Reading a binding site one substitution at a time

The target is an Ig-like domain-containing protein from Actinomycetes, and the binder is a small helical protein of 72 residues. The site poses a mixed chemical problem. One part is a helical stretch of the target with small or nonpolar residues such as A40, A44 and L47. Beside it run strands that carry positive charge (R51, K63, K114), polar side chains (N65, S67, N80) and aromatic rings (W68, Y78, F79). A binder has to satisfy greasy, charged and polar neighbors at once.

Target sequence: MRNSQLAPAIAGLGAALAMLAVPSAASAQSTSQTQTQTQAQAQAQALGVHRRSASCTSPSGQKINVSWGDGNVSTTVYFNNHCNQKRWVELKFVKQNHDFFWKCFSVNPRTSGKKKVDNSNPDQVVLTKKKTNC

Starting binder sequence: NGELSYEEFLELAARLLRRGGVSEETRERVMFLLTQGQWEEEENPSDQDEELLREFQEIYRSYEGSEESESQ

Backbone model:
């Protein structure tokens, strides 16, 4: 897609020419050689989609996953707990006066669903093994 | 490339959800798909994860078809 946008002009090989400009600043390009996972996460967050995961104790290789979107007055948290253990979803909300509070809910083993929380845009979401911040 | 990584799936899902015109049911389904799968650190997804990606691609393709006619 990117190349097709500029292909008609002499910049059709501009990506190749940009590569020639990039190698001379390799130290400044160390972030581009960092894993691309953070780039995709940043792009999704900029579009208002958020996601967190945590590994299970069992089964091995499985996780609890949650997703949510930006909101005005509430947050709907979508979850899928692939773990054999109950897990906690803990959301931190920060008020304009800098006070904060947590809202927490549990997710039963091997359960998927959604839960609406009556605050929007949590400052932090943590996936814990036991109720910690509430 | 031929296989979507979970990171690529996340990016495409977010772009789809931003576009507008996506039904509430489709939005909810995509948000649930983001929570499914085990996304091993291996390069190849499991058979289960491949089915999830195929479901997403069918959803995405259905919006490409609608958009192609008028960008409504």
């Amino acid at each position: 897609m990117r190349n097709s946008q500029l292909a008609p002009a002499i910049a059709g090989l501009g990506a190749a020419l940009a590569m020639l400009a990039v190698p001379s600043a390799a130290s400044a390009q160390s972030t581009s050689q960092t894993q691309t996972q953070t780039q995709a996460q940043a792009q999704a967050q900029a579009l208002g989609v958020h996601r967190r995961s945590a590994s299970c104790t069992s089964p091995s290789g499985q996780k609890i996953n949650v997703s949510w979107g930006d909101g005005n007055v509430s947050t709907t948290v979508y979850f899928n707990n692939h773990c054999n253990q109950k897990r906690w979803v803990e959301l931190k909300f920060v008020k304009q006066n800098h006070d904060f509070f947590w809202k927490c809910f549990s997710v039963n083993p091997r359960t998927s669903g959604k839960k609406k929380v009556d605050n929007s845009n949590p400052d932090q979401v943590v996936l814990t093994k036991k109720k910690t911040n509430c | 490339n031929g296989e979507l990584s979970y990171e690529e799936f996340l990016e495409l899902a977010a772009r789809l959800l931003r576009r507008g015109g996506v039904s509430e049911e489709t939005r909810e389904r995509v948000m649930f798909l983001l929570t499914q799968g085990q996304w091993e650190e291996e390069e190849n997804p499991s058979d289960q994860d491949e089915e999830l990606l195929r479901e997403f691609q069918e959803i995405y393709r259905s919006y490409e078809g609608s958009e192609e006619s008028e960008s409504q």

The structures and effects described here are computed by a prediction model, not measured, and may not reflect real binding.

In the starting design, helix 1 of the binder lies near the target's A44, L47 and V49, with Y6 hydrogen-bonded to R51. Helix 2 runs along the strands, where E28 pairs with K114 and T35 sits among N65, V66, Y78, F79 and N80. This design is the first running best. Each step applies its substitutions to the running best, which changes only when a step improves on it.

1. Could L10V and Q38E together weaken the interaction with the target? Prediction: Yes, they likely weaken it, so the running best stays. L10 rests on the target's A44, while V10 only grazes A40 and A44. Q38 gives up its contact with Q62, and E38 forms a salt bridge with R51. The binder also shifts in its pose. One inference is that the shorter V10 loses more nonpolar contact than the new charge pair repays, though the two effects are not separated.

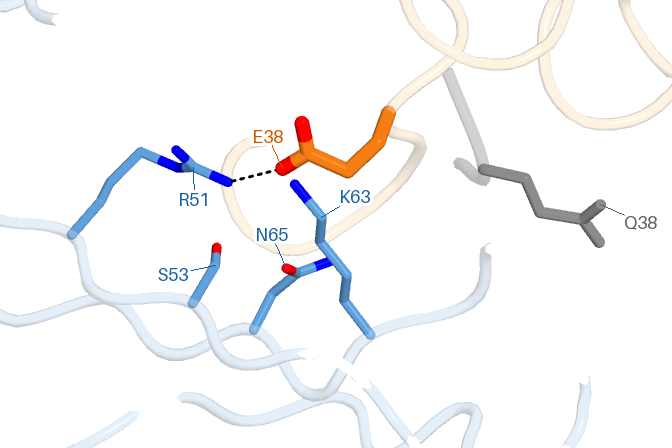
Close-up of Q38E, with the old side chain gray, the new one orange and the target's R51, S53, K63 and N65 blue; the old binder is laid onto the new pose. Only one of the repeated predictions is pictured each time, with dashes for its possible hydrogen bonds; only those that persist from model to model count as bonds in the text.

2. Describe the change in predicted affinity resulting from Y6E and E28Y. Prediction: Affinity falls by a large margin, and the running best stays. Before the change, Y6 hydrogen-bonds to R51, and E28 touches Y78 and forms a salt bridge with K114. Afterward, the model no longer settles on a reliable pose. Y28 has no negative charge to offer K114, which may contribute, but the pair cannot be untangled.

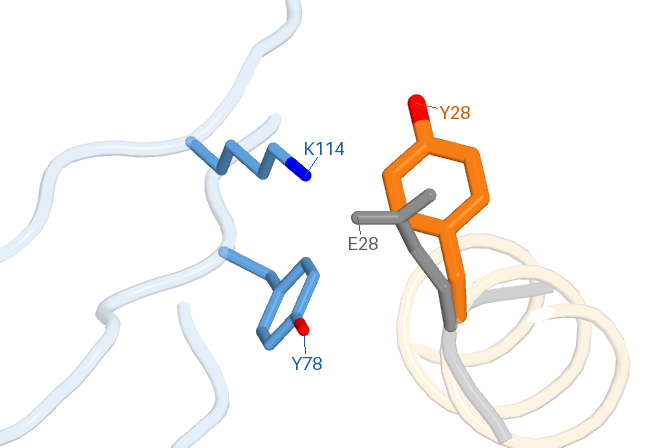
Close-up of E28Y, laid onto the earlier design's pose, with the target's Y78 and K114.

3. Describe how the variant with R15L and T35L binds the target compared with the running best. Prediction: It binds far more weakly, and the running best stays. R15, on helix 1, only brushes L47. T35, on helix 2, is much more engaged: its backbone hydrogen-bonds to N65, and it contacts N65, V66, Y78, F79 and N80. No dependable placement remains for the variant. The old contacts show what is at stake but not why leucine fails, or which substitution matters more.

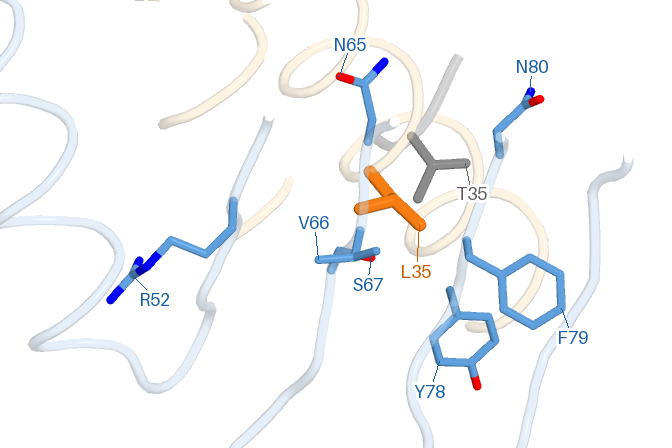
Close-up of T35L, laid onto the earlier design's pose, with the target's R52, N65, V66, S67, Y78, F79 and N80.

4. Would L17K and R18M be a gain or a loss for binding to the target? Prediction: A loss, and a large one; the running best stays. L17 sits against V49 and its neighbor R18 against L47, both on the target. With the substitutions, the predicted complex loses its definition. A likely factor is that K17 brings a positive charge to nonpolar V49, although R18M changes at the same time.

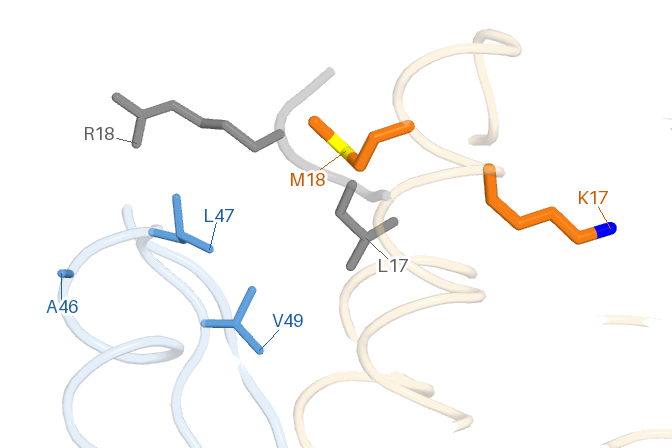
Close-up of L17K and R18M, laid onto the earlier design's pose, with the target's A46, L47 and V49.

5. Could E11Q cost the binder some of its grip on the target? Prediction: No, the grip stays about as before, and the running best is kept unchanged. E11, on helix 1, makes only slight contact with the target's Q43, whereas Q11 hydrogen-bonds to it. The new bond joins two uncharged polar side chains, and it may simply add too little to matter.

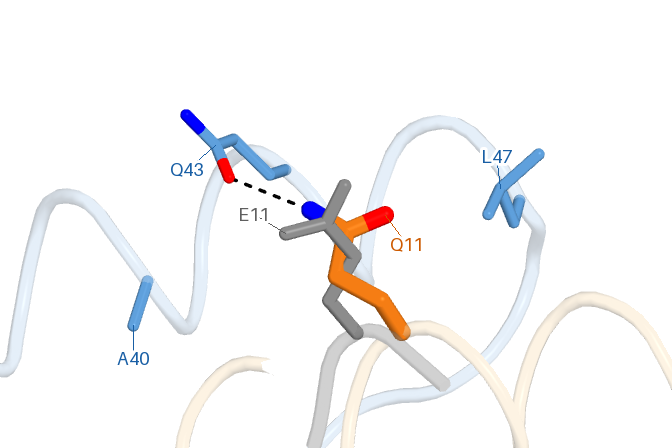
Close-up of E11Q, with the target's A40, Q43 and L47.

6. If we introduced Y6H and E67Q, should we expect the binder to improve? Prediction: Yes, improvement is expected, and both substitutions carry forward into a new running best. This happens even though Y6 loses its hydrogen bond to R51 and H6 finds no lasting contact of its own. Position 67, on helix 3, is away from the target before and after. Elsewhere, the binder's W39 now rests against R51, which may partly compensate. The contacts do not fully explain the gain.

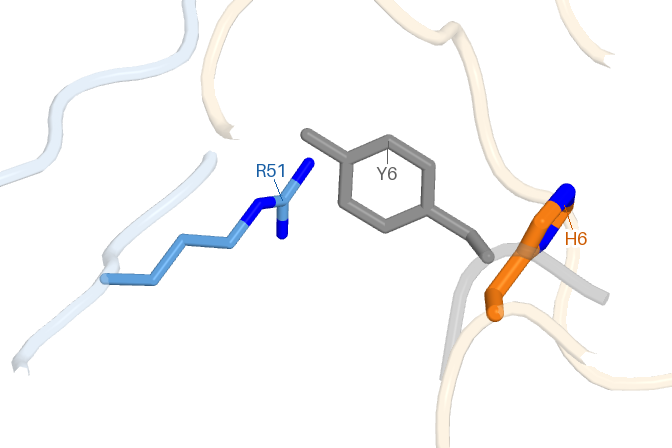
Close-up of Y6H, with the target's R51.

7. Could R15Y and T35P together weaken the interaction with the target? Prediction: Yes, they likely weaken it severely, so the running best stays. R15 makes only light contact with Q43 and L47. T35 still hydrogen-bonds through its backbone to N65 and touches N65, V66, Y78 and F79. The variant has no trustworthy pose. Proline tends to disrupt helices, and position 35 lies within one, so P35 is a plausible culprit, though R15Y is not ruled out.

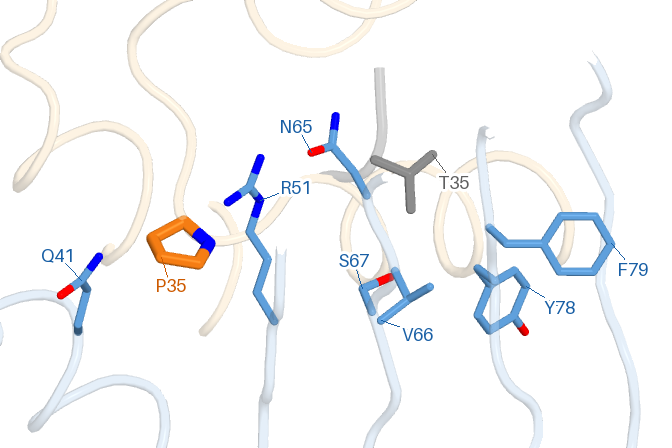
Close-up of T35P, laid onto the earlier design's pose, with the target's Q41, R51, N65, V66, S67, Y78 and F79.

8. Describe the change in predicted affinity resulting from R15E, T35M and Q38E. Prediction: Affinity falls steeply, and the running best stays. In the running best, Q38 touches Q62 and H82, and its side chain hydrogen-bonds to H82 and to the backbone of K63. T35 keeps its place beside N65, V66, Y78 and F79. All of this becomes uncertain in the variant. With three substitutions made together, the contacts do not single out a cause.

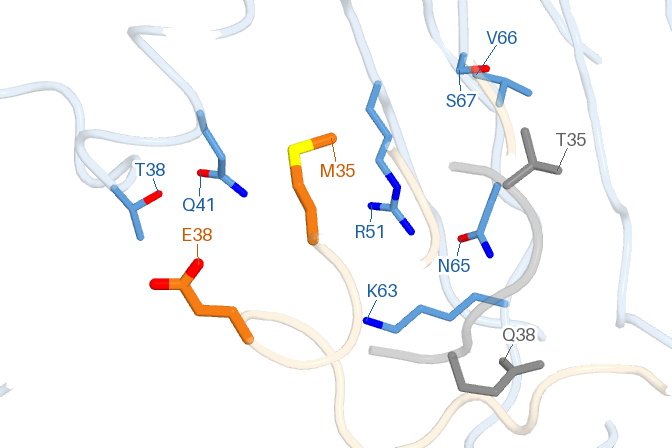
Close-up of T35M and Q38E, laid onto the earlier design's pose, with the target's T38, Q41, R51, K63, N65, V66 and S67.

9. Describe how the variant with E11D and M31R binds the target compared with the running best. Prediction: It binds far more weakly, and the running best stays. E11 barely meets Q43, and D11 keeps the same charge. M31 is more deeply involved, with a backbone hydrogen bond to S67 and contacts with S67, W68 and Y78. R31 would set a positive charge among those aromatic rings, a probable reason that the model loses a clear pose.

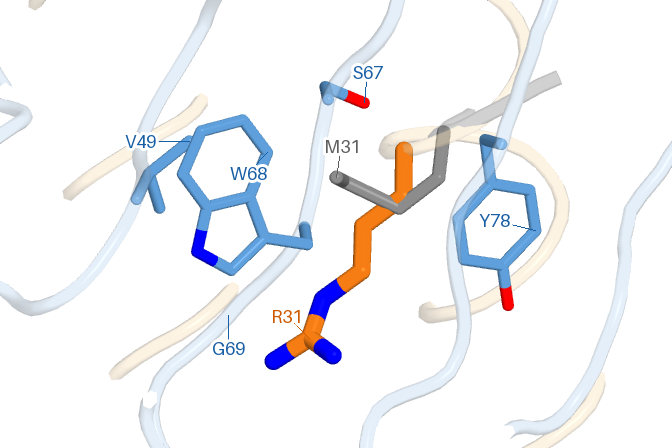
Close-up of M31R, with the target's V49, S67, W68, G69 and Y78.

10. Would E8L, L34A and E40M be a gain or a loss for binding to the target? Prediction: A loss, again large, and the running best stays. E8 has no steady contact with the target, and E40 only skims G61. L34 hydrogen-bonds through its backbone to R51 and rests on S67. No convincing complex forms with the three substitutions. A34 is much smaller than leucine, so lost nonpolar contact may play a part, but the step does not isolate it.

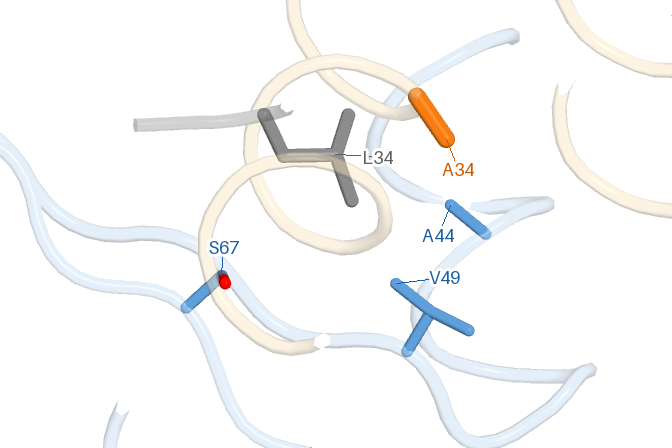
Close-up of L34A, laid onto the earlier design's pose, with the target's A44, V49 and S67.

11. Could E11V, W39E and E41M cost the binder some of its grip on the target? Prediction: No, the grip tightens, and all three carry forward into a new running best. V11 now settles against A40 and Q43. W39 leaves R51, while E39 forms a salt bridge with K63 and a hydrogen bond to S53. L10 gains contact with A40 and R51, and Q38 with R51, though Q36 loses a backbone hydrogen bond to H82. Position 41 stays clear of the target. Opposite charges at E39 and K63 probably help, but V11 may share the credit.

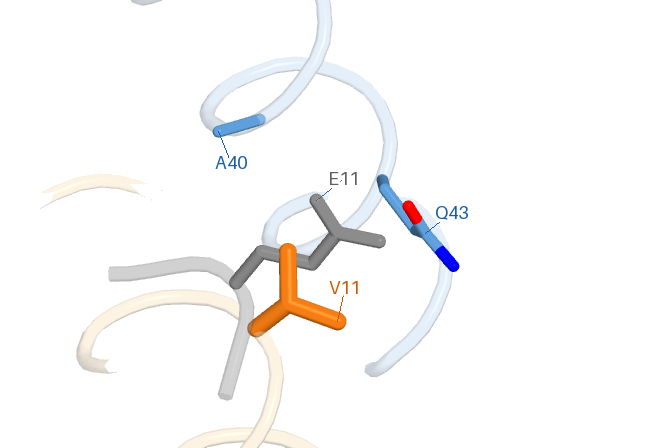
Close-up of E11V, with the target's A40 and Q43.

12. If we introduced E28K, T35E and E39L, should we expect the binder to improve? Prediction: No, expect a sharp decline; the running best stays. E28 pairs with K114, and E39 with K63. T35 touches N65, V66, F79 and N80, and also hydrogen-bonds to S67. The variant has no well-defined pose. K28 would face K114 with like charge, and L39 cannot pair with K63, so lost charge matching is a reasonable suspect.

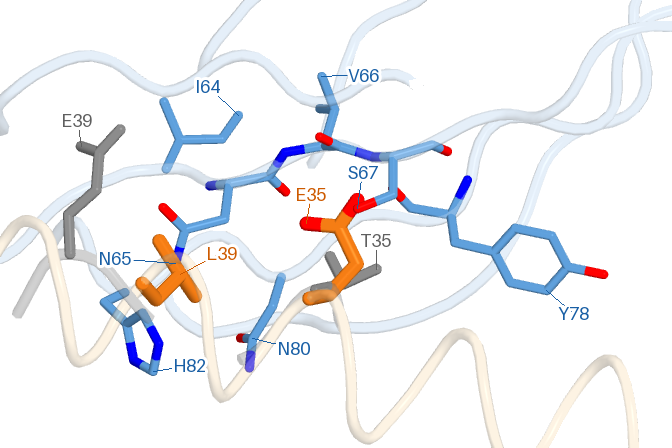
Close-up of T35E and E39L, laid onto the earlier design's pose, with the target's I64, N65, V66, S67, Y78, N80 and H82.

13. Could V11N and A14V together weaken the interaction with the target? Prediction: Yes, they likely weaken it greatly, so the running best stays. V11 rests on A40 and Q43, and A14 fits beside A44, L47 and V49. Neither contact survives in a reliable model. Valine is bulkier than alanine and may crowd this spot, but V11N could contribute as well.

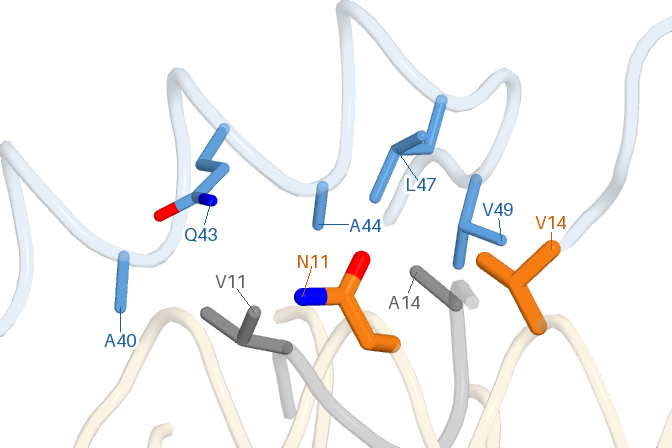
Close-up of V11N and A14V, laid onto the earlier design's pose, with the target's A40, Q43, A44, L47 and V49.

14. Describe the change in predicted affinity resulting from T35F. Prediction: Affinity rises, and F35 carries forward into a new running best. T35 gives up its backbone hydrogen bond to N65 and its bond to S67. F35 instead lies against N65, V66, S67, Y78, F79 and N80. The pose shifts, and M31 gains V49 and G69 while L10 loses A44 and R51. E28 trades its side-chain contact with Y78 for a backbone hydrogen bond to it. Since this is a single substitution, the gain belongs to T35F, perhaps because an aromatic ring suits a surface containing Y78 and F79.

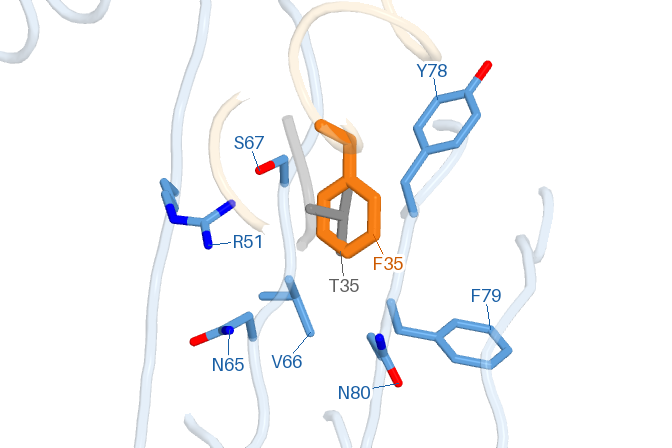
Close-up of T35F, with the target's R51, N65, V66, S67, Y78, F79 and N80.

15. Describe how the variant with L12R and E64L binds the target compared with the running best. Prediction: It binds far more weakly, and the running best stays. Neither L12 on helix 1 nor E64 on helix 3 has a steady contact with the target, so the interface does not explain the drop. One possibility is that a charged R12 disturbs nonpolar packing inside the binder itself.

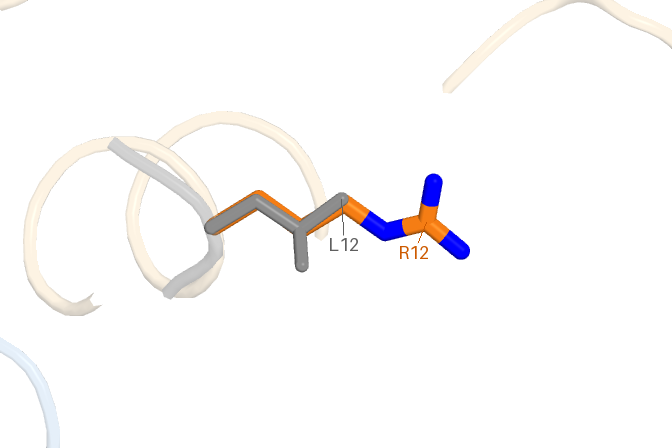
Close-up of L12R, laid onto the earlier design's pose, with no target residue close enough to be drawn.

16. Would A14W and F35Q be a gain or a loss for binding to the target? Prediction: A loss, and a heavy one; the running best stays. A14 is a small residue beside A44, L47 and V49, and F35 covers the patch from N65 to N80. The variant's pose cannot be trusted. Q35 lacks the aromatic ring, which may hurt, while the much larger W14 is an equally open suspect.

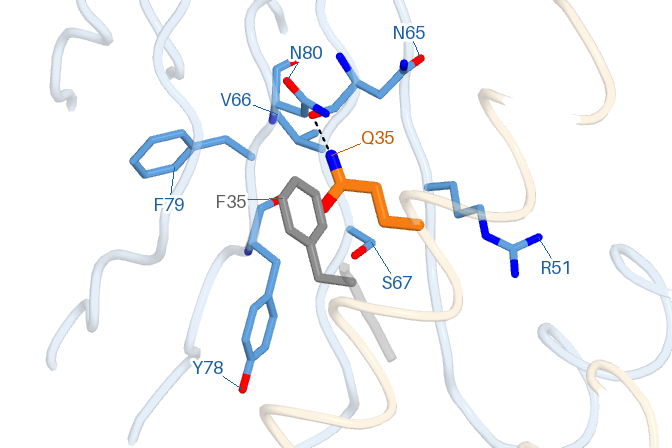
Close-up of F35Q, with the target's R51, N65, V66, S67, Y78, F79 and N80.

17. Could N1Q, E28D and F32Q cost the binder some of its grip on the target? Prediction: No, the grip stays about as before, and the running best is kept unchanged. Position 1 is away from the target. D28 retains the backbone hydrogen bond to Y78, and Q32 still touches Y78 as F32 does. L10 regains A44, R18 hydrogen-bonds to the backbone of A46, and M31 meets S67. These additions bring no clear benefit, perhaps because the main contacts were already in place.

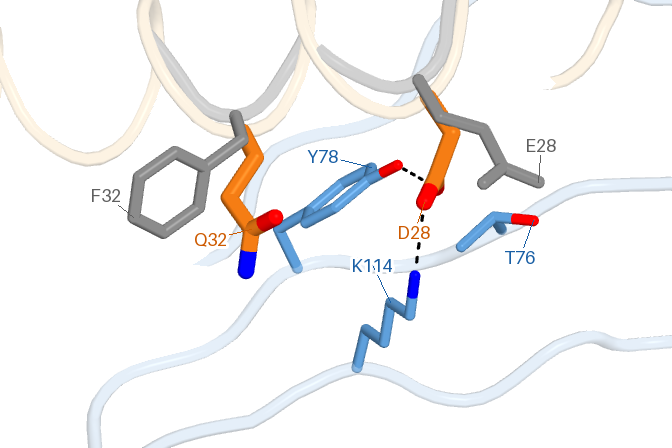
Close-up of E28D and F32Q, with the target's T76, Y78 and K114.

18. If we introduced E28D alone, should we expect the binder to improve? Prediction: No, expect no meaningful change, and the running best stays. D28 makes the same backbone hydrogen bond to Y78 as E28, and L10 again touches A44. Aspartate is shorter but carries the same negative charge, which probably explains why so little changes.

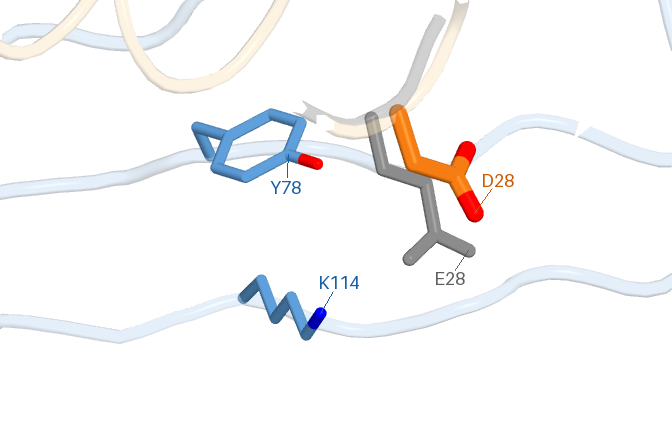
Close-up of E28D, with the target's Y78 and K114.

The overall best is therefore the design reached with T35F. It also carries Y6H, E67Q, E11V, W39E and E41M, and it is predicted to bind far better than the starting design.

Final binder sequence: NGELSHEEFLVLAARLLRRGGVSEETRERVMFLLFQGQEEMEENPSDQDEELLREFQEIYRSYEGSQESESQ

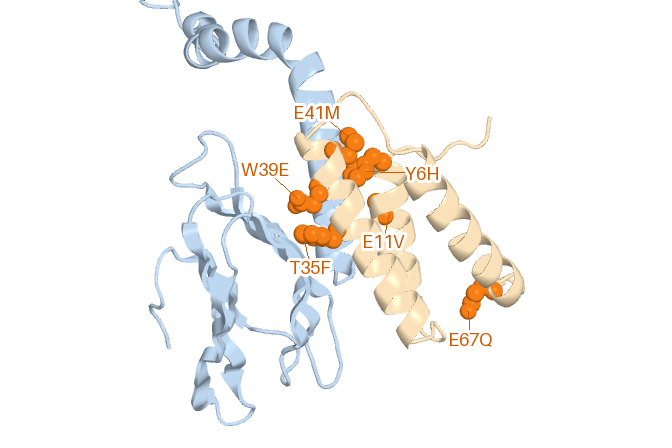
The whole final complex, with the target pale blue, the binder pale orange and the side chains that differ from the start shown as orange spheres.

What does this target want from a binder? The predictions favor a nonpolar face on helix 1, with L10 and V11 near A40, A14 near A44, L47 and V49, and L17 kept nonpolar. Position 14 seems to want a small side chain, since both valine and tryptophan fail there, though each arrived with another substitution.

On helix 2, position 35 favors phenylalanine, the one change there tested alone. Leucine, proline, methionine, glutamate and glutamine all fail at 35, but always in company. M31 and L34 appear best left nonpolar, near V49. Position 32 is more forgiving, as glutamine is tolerated there.

Charge matters at the other end of helix 2. In the final model, E39 pairs with R51 and E42 with both R51 and K63, so acidic side chains suit this basic patch. At position 28 either acid serves, while the variants with lysine or tyrosine fail alongside other changes.

The predictions advise against placing positive charge at 17 or 31, bulk at 14, or a helix breaker at 35. They also advise care at positions that never touch the target, because the L12R and E64L pair fails without any contact to explain it.